# An antibody Fv against a DUF2922 protein, trial by trial

Our target was a DUF2922 domain-containing protein from Bacillaceae.

Target sequence: MTKQLQLGFRTAEGGSMTLNIDHPVEPANAEQVSLVMDTIIEEEVFFTSTGAPLEKRSARLVERHVEDIELI

Starting Fv: VH: QVQLVQSGAEVKKPGSSVKVSCKASGGNIIVLLISWVRQAPGQGLEYLGEVRLDDGKPNYNKKFKGRVTITADKSTSTAYMELSSLRSEDTAVYYCARILVYGGLKLGVFNYWGQGTMVTVSS VL: DVVMTQSPLSLPVTLGQPASISCRSSQSLLDSYGQYDLNWFQQRPGQSPRRLIYKASRRDSGVPDRFSGSGSGTDFTLKISRVEAEDVGVYYCMQDLQLPYTFGQGTKLEIK

In silico complex, binder last:
């Protein structure tokens, strides 16, 4: 199983940005995730058509499960 | 602030080895990669490889296969670059530079550099 | 390896005039976040490199606004709108899309 940390940010003019981070540090606690998001805002390495991230909006840990169904 | 402080200049004979250190300070819970870049006199910049400070996992430029070893000491936040079988062509300034990472995400690339370490290889 | 090619390699410029440096990569530098992993560094005589531009067009903190980066795909440009005496040095582009990270040959900027 692999996990991704999905980070949502607000940008200018009601815009948004989502970053998907592979191999998040585990366990992912709220304090650590908040610090990472603040660092992303401070470092200004990611931007969209509506600019760089301005505020933290959401964070999710996403896990994908796949079950193959054999066909006859 | 992140600071990278390197060990002092070295004079070496051909066939010997050299080990240069790079101490990082100012880090937090976000992981640092320390990369090594060299510059021969009057020449350009050349990437050697890197190491993660938290687990010591290296990546190498294949050009230096078998001659470069890059290690980390997590307790002192120090990376080491060792170059063996030295030749006169290895005379260069050796720089460390940092990459800030979280998981698989690069958050800052080479925005901080060490002061450089001159390695002179002469007979 | 991604090959980075700069031009010109030597750039004499009259003080106060614009300067332009080209960097070309052997493949697209577009990353999975839709940004170009292209950096510009300045190296003044006797000093460590200093990052000027990241993600092709973003100025680093403390970099004067006379420096600008542009480009996409495989073609990138660093511009200095009005060259000052302190701008003397060698300029390098670098890709950080994939290992090993690779630099252009460098462009030596001099005041004529």
């Amino acid at each position: 199983m692999t996990k991704q940390l999905q980070l949502g940010f607000r940008t200018a003019e009601g815009g948004s940005m989502t970053l998907n981070i592979d191999h998040p540090v585990e366990p992912a606690n709220a304090e650590q995730v908040s610090l990472v998001m603040d660092t992303i805002i401070e470092e200004e390495v990611f931007f969209t058509s509506t600019g760089a991230p301005l505020e933290k909006r959401s964070a999710r840990l996403v896990e994908r499960h796949v079950e193959d169904i054999e066909l006859i | 602030q992140v600071q990278l402080v390197q060990s002092g200049a070295e004079v070496k004979k051909p066939g010997s080895s050299v080990k240069v250190s790079c101490k990082a300070s100012g880090g937090n819970i976000i992981v640092l990669l320390i990369s090594w870049v060299r510059q021969a006199p009057g020449q350009g910049l050349e990437y050697l490889g890197e190491v993660r400070l938290d687990d010591g996992k290296p990546n190498y430029n294949k050009k230096f296969k078998g001659r470069v070893t890059i290690t980390a000491d997590k307790s002192t936040s120090t990376a080491y670059m060792e170059l063996s079988s030295l030749r006169s062509e290895d005379t260069a300034v050796y720089y460390c530079a940092r990459i800030l990472v979280y998981g698989g995400l690069k958050l800052g690339v080479f925005n901080y550099w060490g002061q450089g370490t001159m390695v002179t290889v002469s007979s | 390896d991604v090959v980075m090619t700069q031009s010109p390699l030597s750039l004499p410029v009259t003080l106060g005039q614009p300067a332009s440096i080209s960097c070309r990569s052997s493949q697209s530098l577009l990353d999975s976040y839709g940004q170009y992993d292209l950096n510009w560094f300045q190296q003044r005589p006797g000093q460590s490199p200093r990052r000027l531009i990241y993600k092709a067009s973003r100025r680093d903190s403390g970099v004067p606004d006379r420096f600008s980066g542009s480009g996409s795909g495989t073609d990138f440009t660093l511009k200095i709108s009005r060259v000052e005496a302190e701008d003397v040095g060698v300029y390098y582009c670098m890709q950080d899309l994939q290992l090993p990270y690779t630099f252009g040959q460098g462009t030596k900027l001099e005041i004529k």

Every structure and binding outcome here was a computed prediction, with no experiment behind it.

## Trial 1: H:Val31 to Ile and H:Gly108 to Gln

Carrying H:Val31 to Ile and H:Gly108 to Gln, the binder was predicted to attach more firmly. (H: and L: mark its heavy and light chains, each numbered sequentially; target residues have no prefix.)

In CDR-H3, H:Gly108 had only grazed Val45. Glutamine rested against Val45 and Glu43 and hydrogen-bonded to the glutamate's side chain and backbone, while H:Ile30 lost its packing on Thr39. Position H:31, in CDR-H1, made no lasting contact either way, so glutamine seemed the likelier contributor, though neither substitution was tested alone. Both entered the template, the best design so far, on which each trial was built.

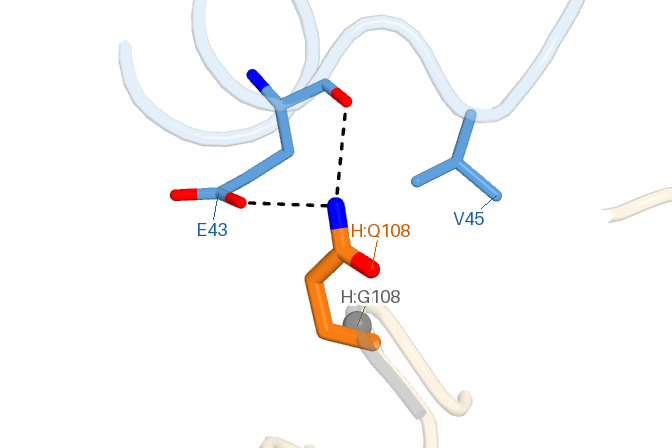
H:Gly108 to Gln beside target Glu43 and Val45, with the old side chain gray, the new one orange and target residues blue. Dashes in these pictures mark polar contacts in a single prediction; the description keeps to bonds found in a majority of the models.

## Trial 2: H:Leu107 to Tyr

Applied to this template, H:Leu107 to Tyr was predicted to harm binding. The CDR-H3 leucine had leaned on Ile40 in the target's helix, and tyrosine reached Val36 and Thr39 as well. But nearby H:Tyr102 lost Ile21, Pro24 and its hydrogen bond to the Val25 backbone. The bulkier ring may have gained its contacts at that neighbour's expense, and leucine stayed.

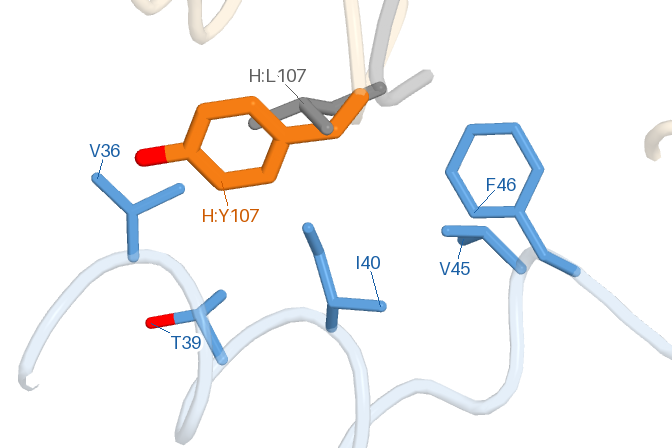
H:Leu107 to Tyr with target Val36, Thr39, Ile40, Val45 and Phe46.

## Trial 3: H:Tyr102 to Thr and L:Arg58 to Lys

Modelled binding after H:Tyr102 to Thr and L:Arg58 to Lys was weaker. Consider what that CDR-H3 tyrosine had been doing: it nestled among Leu5, Ile21, Pro24, Val25 and Val36, a hydrophobic patch spanning strand, loop and helix, and hydrogen-bonded to the Val25 backbone. Threonine kept only Val36.

In CDR-L2, lysine traded the arginine's contact with Phe47 for Glu44 and Val45, including a hydrogen bond to the Glu44 backbone. The vacated patch was a plausible cause, but the effects could not be separated. Neither substitution was kept.

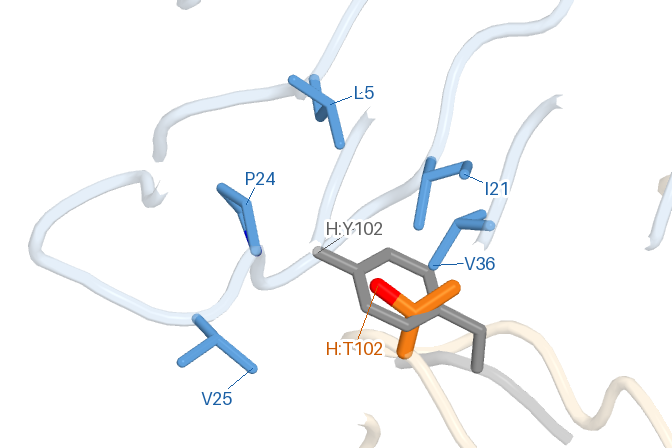
H:Tyr102 to Thr among target Leu5, Ile21, Pro24, Val25 and Val36.

## Trial 4: H:Tyr102 to Ile

H:Tyr102 to Ile greatly weakened predicted binding. No reliable pose emerged, so we had no new contacts to examine. Isoleucine offered neither a flat ring nor a hydroxyl, which suggested that hydrophobicity alone was not enough here. The template stood.

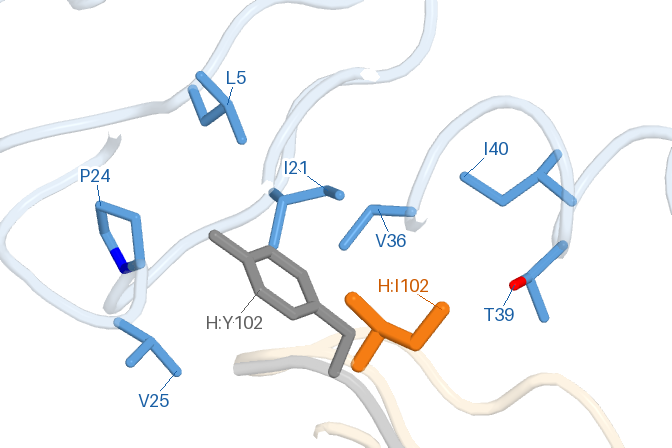
H:Tyr102 to Ile with target residues including Leu5, Ile21, Val25, Val36 and Ile40.

## Trial 5: H:Tyr102 to Met and H:Lys106 to Met

For H:Tyr102 to Met with H:Lys106 to Met, the prediction was a large loss of affinity. H:Lys106, also in CDR-H3, had merely brushed Phe46, so the tyrosine had far more to lose. Still, the variant could not be placed confidently on the target, and the blame remained unassigned. Both substitutions were dropped.

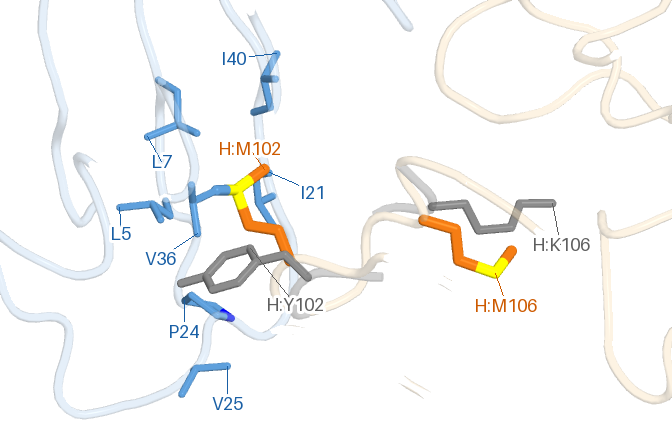
H:Tyr102 to Met and H:Lys106 to Met with target residues including Leu5, Leu7, Ile21 and Val36.

## Trial 6: H:Gly104 to Lys

With H:Gly104 to Lys, the binder was expected to hold less firmly. This CDR-H3 glycine had formed a backbone-to-backbone hydrogen bond with Asp22, on a target strand. Lysine lost that bond and lay against His23 instead. Glycine's flexibility and lack of bulk probably let the backbones meet, and it stayed.

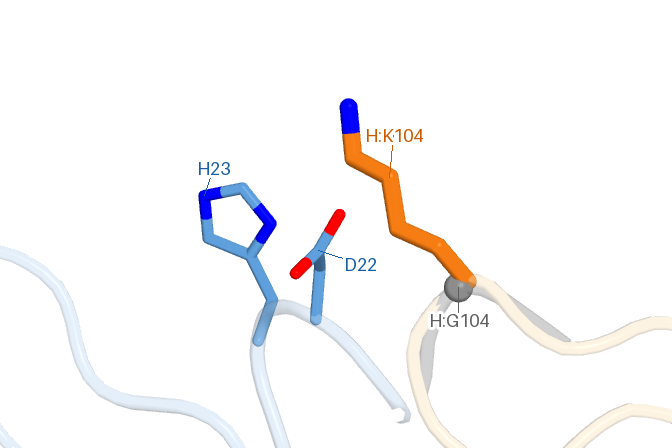
H:Gly104 to Lys beside target Asp22 and His23.

## Trial 7: H:Tyr102 to Phe

On this template, H:Tyr102 to Phe was computed to be detrimental. Here we had a clean comparison, since only the hydroxyl was removed. The ring still met Leu5, Ile21, Val25 and Val36 and added Gln32, but Pro24 and the hydrogen bond to Val25 were gone. The hydroxyl apparently helped seat the ring, so tyrosine remained.

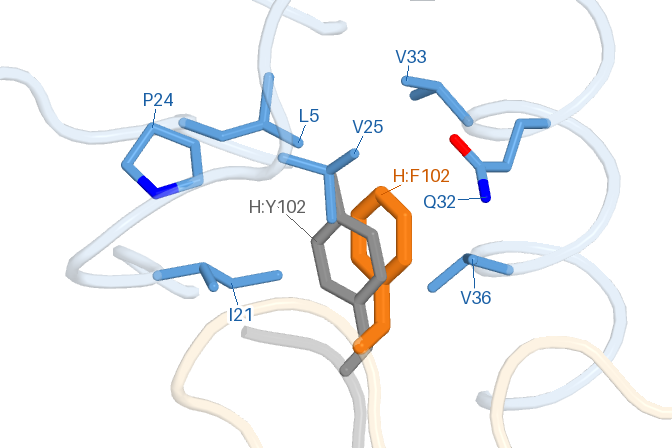
H:Tyr102 to Phe with target residues including Ile21, Pro24, Val25, Gln32 and Val36.

## Trial 8: H:Tyr102 to Asp and L:Tyr33 to Ile

Predicted binding after H:Tyr102 to Asp and L:Tyr33 to Ile was far weaker. In CDR-L1, L:Tyr33 had touched Leu19 and Phe46 and hydrogen-bonded to the Asn20 backbone. Losing that ring could have been costly, as could bringing a carboxylate to the hydrophobic patch. With no trustworthy pose, both explanations were conjecture. The pair was discarded.

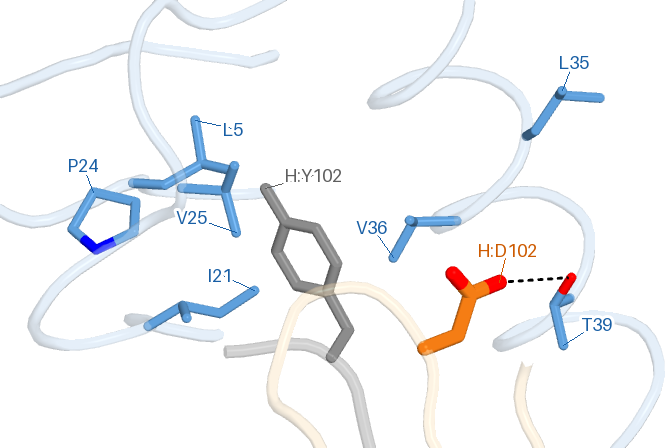
H:Tyr102 to Asp with target residues including Leu5, Ile21, Val25, Leu35 and Val36.

## Trial 9: H:Ile30 to Phe and H:Tyr102 to Trp

Together, H:Ile30 to Phe and H:Tyr102 to Trp weakened modelled binding. In CDR-H1, phenylalanine settled onto Val36 and Thr39, which isoleucine had only skimmed. Tryptophan covered much of the tyrosine's patch and reached Gln32, but lost Pro24 and the Val25 hydrogen bond. Gains elsewhere, including a salt bridge from L:Arg58 to Glu44, evidently did not compensate, and the template was unchanged.

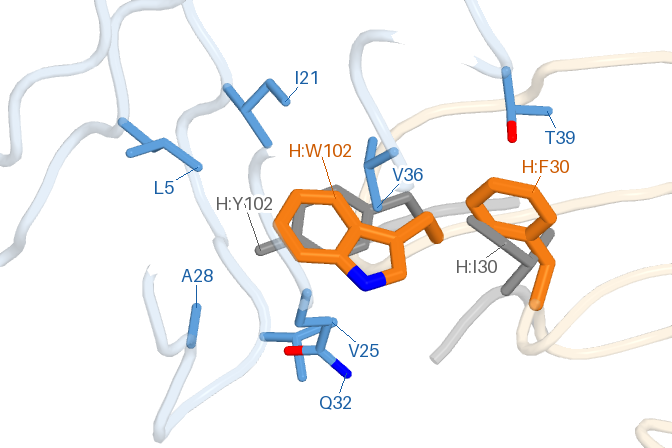
H:Tyr102 to Trp and H:Ile30 to Phe with target residues including Ile21, Val25, Gln32, Val36 and Thr39.

## Trial 10: H:Tyr102 to Val

For H:Tyr102 to Val, the predicted outcome was a loss of affinity. Valine reached only Val36 and Thr39 on the helix. H:Leu105 and H:Leu107 picked up contacts, but H:Gly104 lost its bond to Asp22, as though the loop had shifted away from the strand. Valine was not adopted.

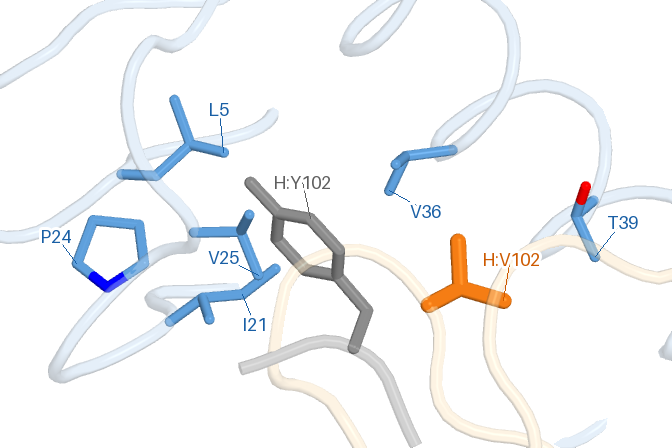
H:Tyr102 to Val among target Leu5, Ile21, Pro24, Val25, Val36 and Thr39.

## Trial 11: H:Tyr102 to Trp

Carrying H:Tyr102 to Trp alone, the binder was predicted to attach less firmly. The larger ring extended to Gln32 and Val33, yet gave up Pro24 and the Val25 hydrogen bond, and H:Gly104 let go of Asp22. Fit seemed to matter more than the area covered. Tyrosine stayed.

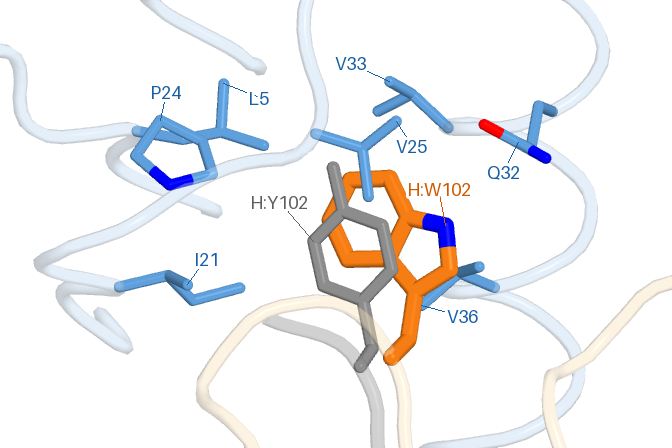
H:Tyr102 to Trp with target residues including Pro24, Val25, Gln32, Val33 and Val36.

## Trial 12: H:Ile29 to Leu and H:Tyr102 to Val

Applied together, H:Ile29 to Leu and H:Tyr102 to Val were predicted to impair binding. Neither side chain at H:29, in CDR-H1, engaged the target consistently, and valine held only Val36. Valine alone had already been unfavourable, and leucine did not rescue it. Neither went forward.

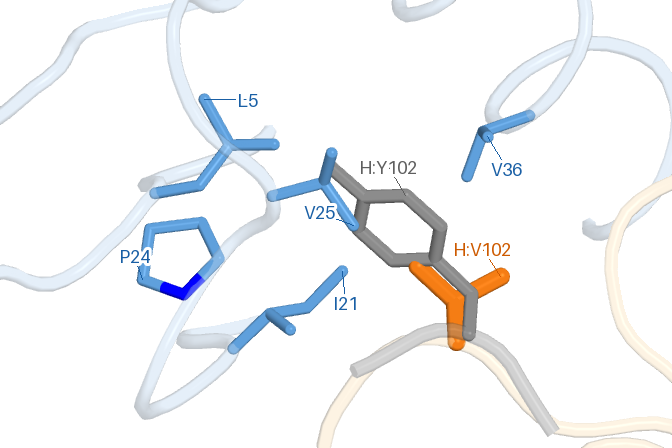
H:Tyr102 to Val beside target Leu5, Ile21, Pro24, Val25 and Val36.

## Trial 13: H:Leu105 to Ile

Computed binding after H:Leu105 to Ile was about the same. At this CDR-H3 position, both isomers lay against Ile21 and Phe46, suggesting that this nonpolar surface accepted either branching pattern. The template kept its leucine.

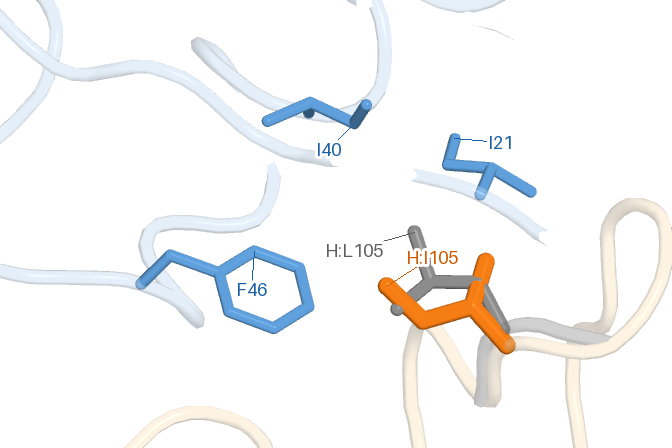
H:Leu105 to Ile with target Ile21, Ile40 and Phe46.

## Trial 14: H:Tyr102 to Arg

H:Tyr102 to Arg sharply weakened predicted binding. There was no dependable pose to interpret, but chemistry suggested a reason: the patch around the tyrosine offered little to repay stripping water from a charged group. Arginine was set aside.

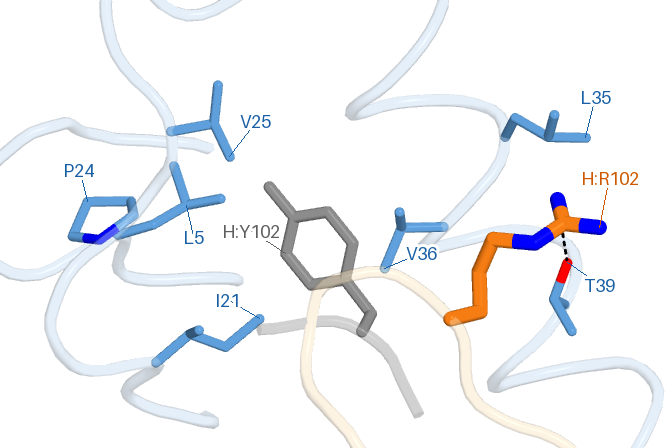
H:Tyr102 to Arg with target residues including Leu5, Ile21, Val25, Leu35 and Val36.

## Trial 15: H:Tyr102 to Ala

For H:Tyr102 to Ala, the prediction was reduced affinity. Alanine touched only Thr39, and although H:Leu107 gained Thr39, Val45 and Phe46, H:Gly104 lost Asp22. Leaving the patch uncovered was the likely cost, and the template stood. Why alanine and valine fared less badly than isoleucine, the contacts did not explain.

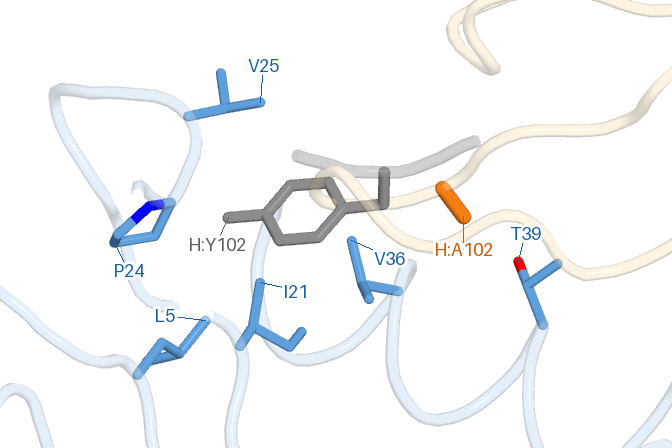
H:Tyr102 to Ala among target Leu5, Ile21, Pro24, Val25, Val36 and Thr39.

## Trial 16: H:Gln108 to Pro

With H:Gln108 to Pro, the binder was expected to hold about as firmly as before. Proline kept Val45 but gave up Glu43, and the hydrogen bonds from H:Tyr102 to Val25 and from L:Gln35 to Phe47 also disappeared. The contacts did not explain this tolerance, which warned us against leaning on any single hydrogen bond, even the tyrosine's. Glutamine remained in the template.

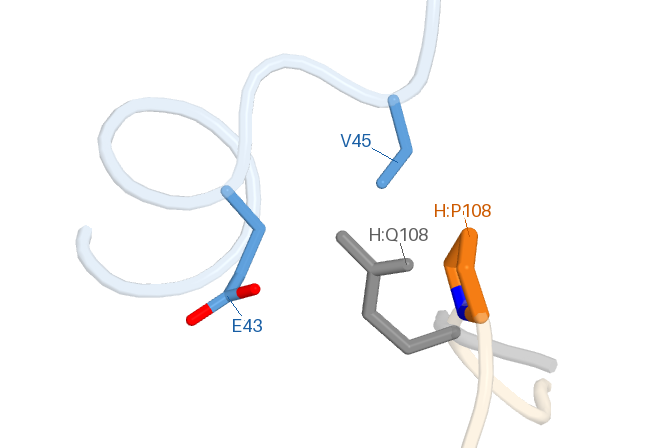
H:Gln108 to Pro beside target Glu43 and Val45.

## Trial 17: H:Gln108 to Lys

Applied to the template, H:Gln108 to Lys was predicted to benefit binding. Where neutral glutamine had hydrogen-bonded to Glu43, lysine formed salt bridges with Glu42 and Glu43. Complementary charge, which glycine, glutamine and proline all lacked, was the likely advantage.

The wider interface adjusted too. H:Ile29 engaged Glu31 and Gln32, H:Leu105 exchanged Phe46 for Ile40, and L:Tyr33 and L:Gln35 lost their hydrogen bonds to Asn20 and Phe47, respectively. This variant became the template.

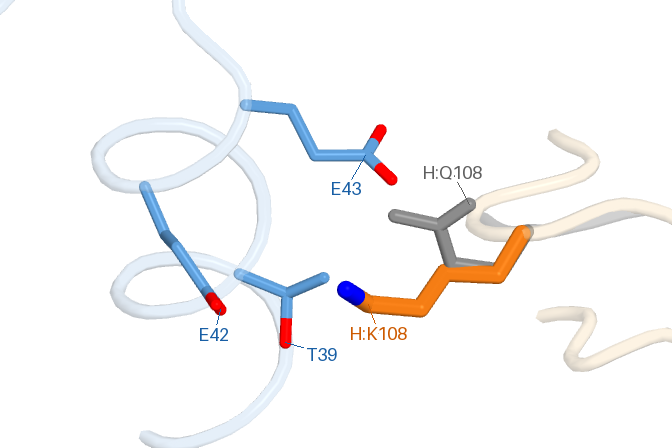
H:Gln108 to Lys with target Thr39, Glu42 and Glu43, the unsubstituted binder laid onto the variant's pose.

## Trial 18: L:Tyr54 to Lys

Modelled binding after L:Tyr54 to Lys was stronger. This framework tyrosine had rested on Glu43 and Val45 and hydrogen-bonded to the Glu43 backbone. Lysine preserved all of that and added a salt bridge to Glu43. L:Arg51 also bridged to Glu43, and H:Leu107 regained Ile40. Those gains apparently outweighed bringing the negative L:Asp60 near Glu43 and losing the packing of L:Arg58 against Glu44. The lysine was kept.

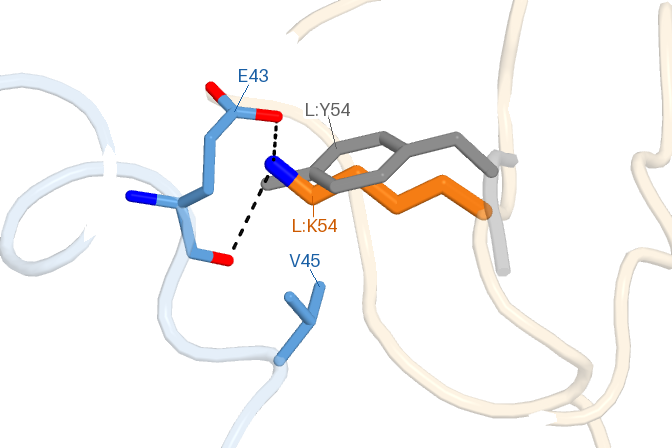
L:Tyr54 to Lys beside target Glu43 and Val45.

## The design with H:Ile31, H:Lys108 and L:Lys54

That gave us the best design overall, which differed from the start by H:Val31 to Ile, H:Gly108 to Lys and L:Tyr54 to Lys. Its predicted binding was far better than the starting Fv's, and its interface was modelled with confidence.

Final Fv: VH: QVQLVQSGAEVKKPGSSVKVSCKASGGNIIILLISWVRQAPGQGLEYLGEVRLDDGKPNYNKKFKGRVTITADKSTSTAYMELSSLRSEDTAVYYCARILVYGGLKLKVFNYWGQGTMVTVSS VL: DVVMTQSPLSLPVTLGQPASISCRSSQSLLDSYGQYDLNWFQQRPGQSPRRLIKKASRRDSGVPDRFSGSGSGTDFTLKISRVEAEDVGVYYCMQDLQLPYTFGQGTKLEIK

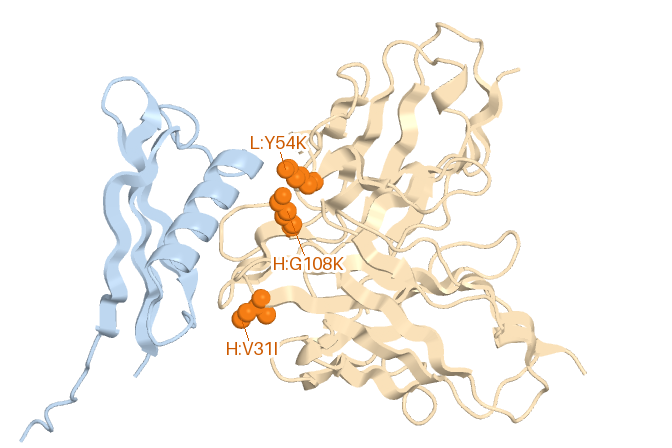
The whole final complex, with the target pale blue, the binder pale orange and side chains that differ from the start as orange spheres.

So what did this target want? First, the predictions favoured tyrosine at H:102, with its ring among Leu5, Ile21, Pro24, Val25 and Val36 and its hydroxyl by the Val25 backbone. Around it they favoured glycine at H:104 for backbone pairing with Asp22, leucine or isoleucine at H:105, and leucine over tyrosine at H:107.

Second, they favoured positive charge facing the acidic end of the helix, with lysine at H:108 for Glu42 and Glu43 and at L:54 for Glu43. CDR-H1 lay along the helix, while L:Tyr33, L:Gln35 and L:Arg58 covered the loop from Glu44 to Phe47, although no trial isolated their preferences.

Above all, the predictions argued against replacing H:Tyr102. Other aromatics and small residues fell short, and variants bearing isoleucine, arginine, methionine or aspartate fared worst, the last two alongside another substitution. Added bulk at H:104 or H:107 was also disfavoured, even when it brought new contacts. The favoured binder kept the fit of CDR-H3 on the hydrophobic patch and placed its added positive charges beside the glutamates.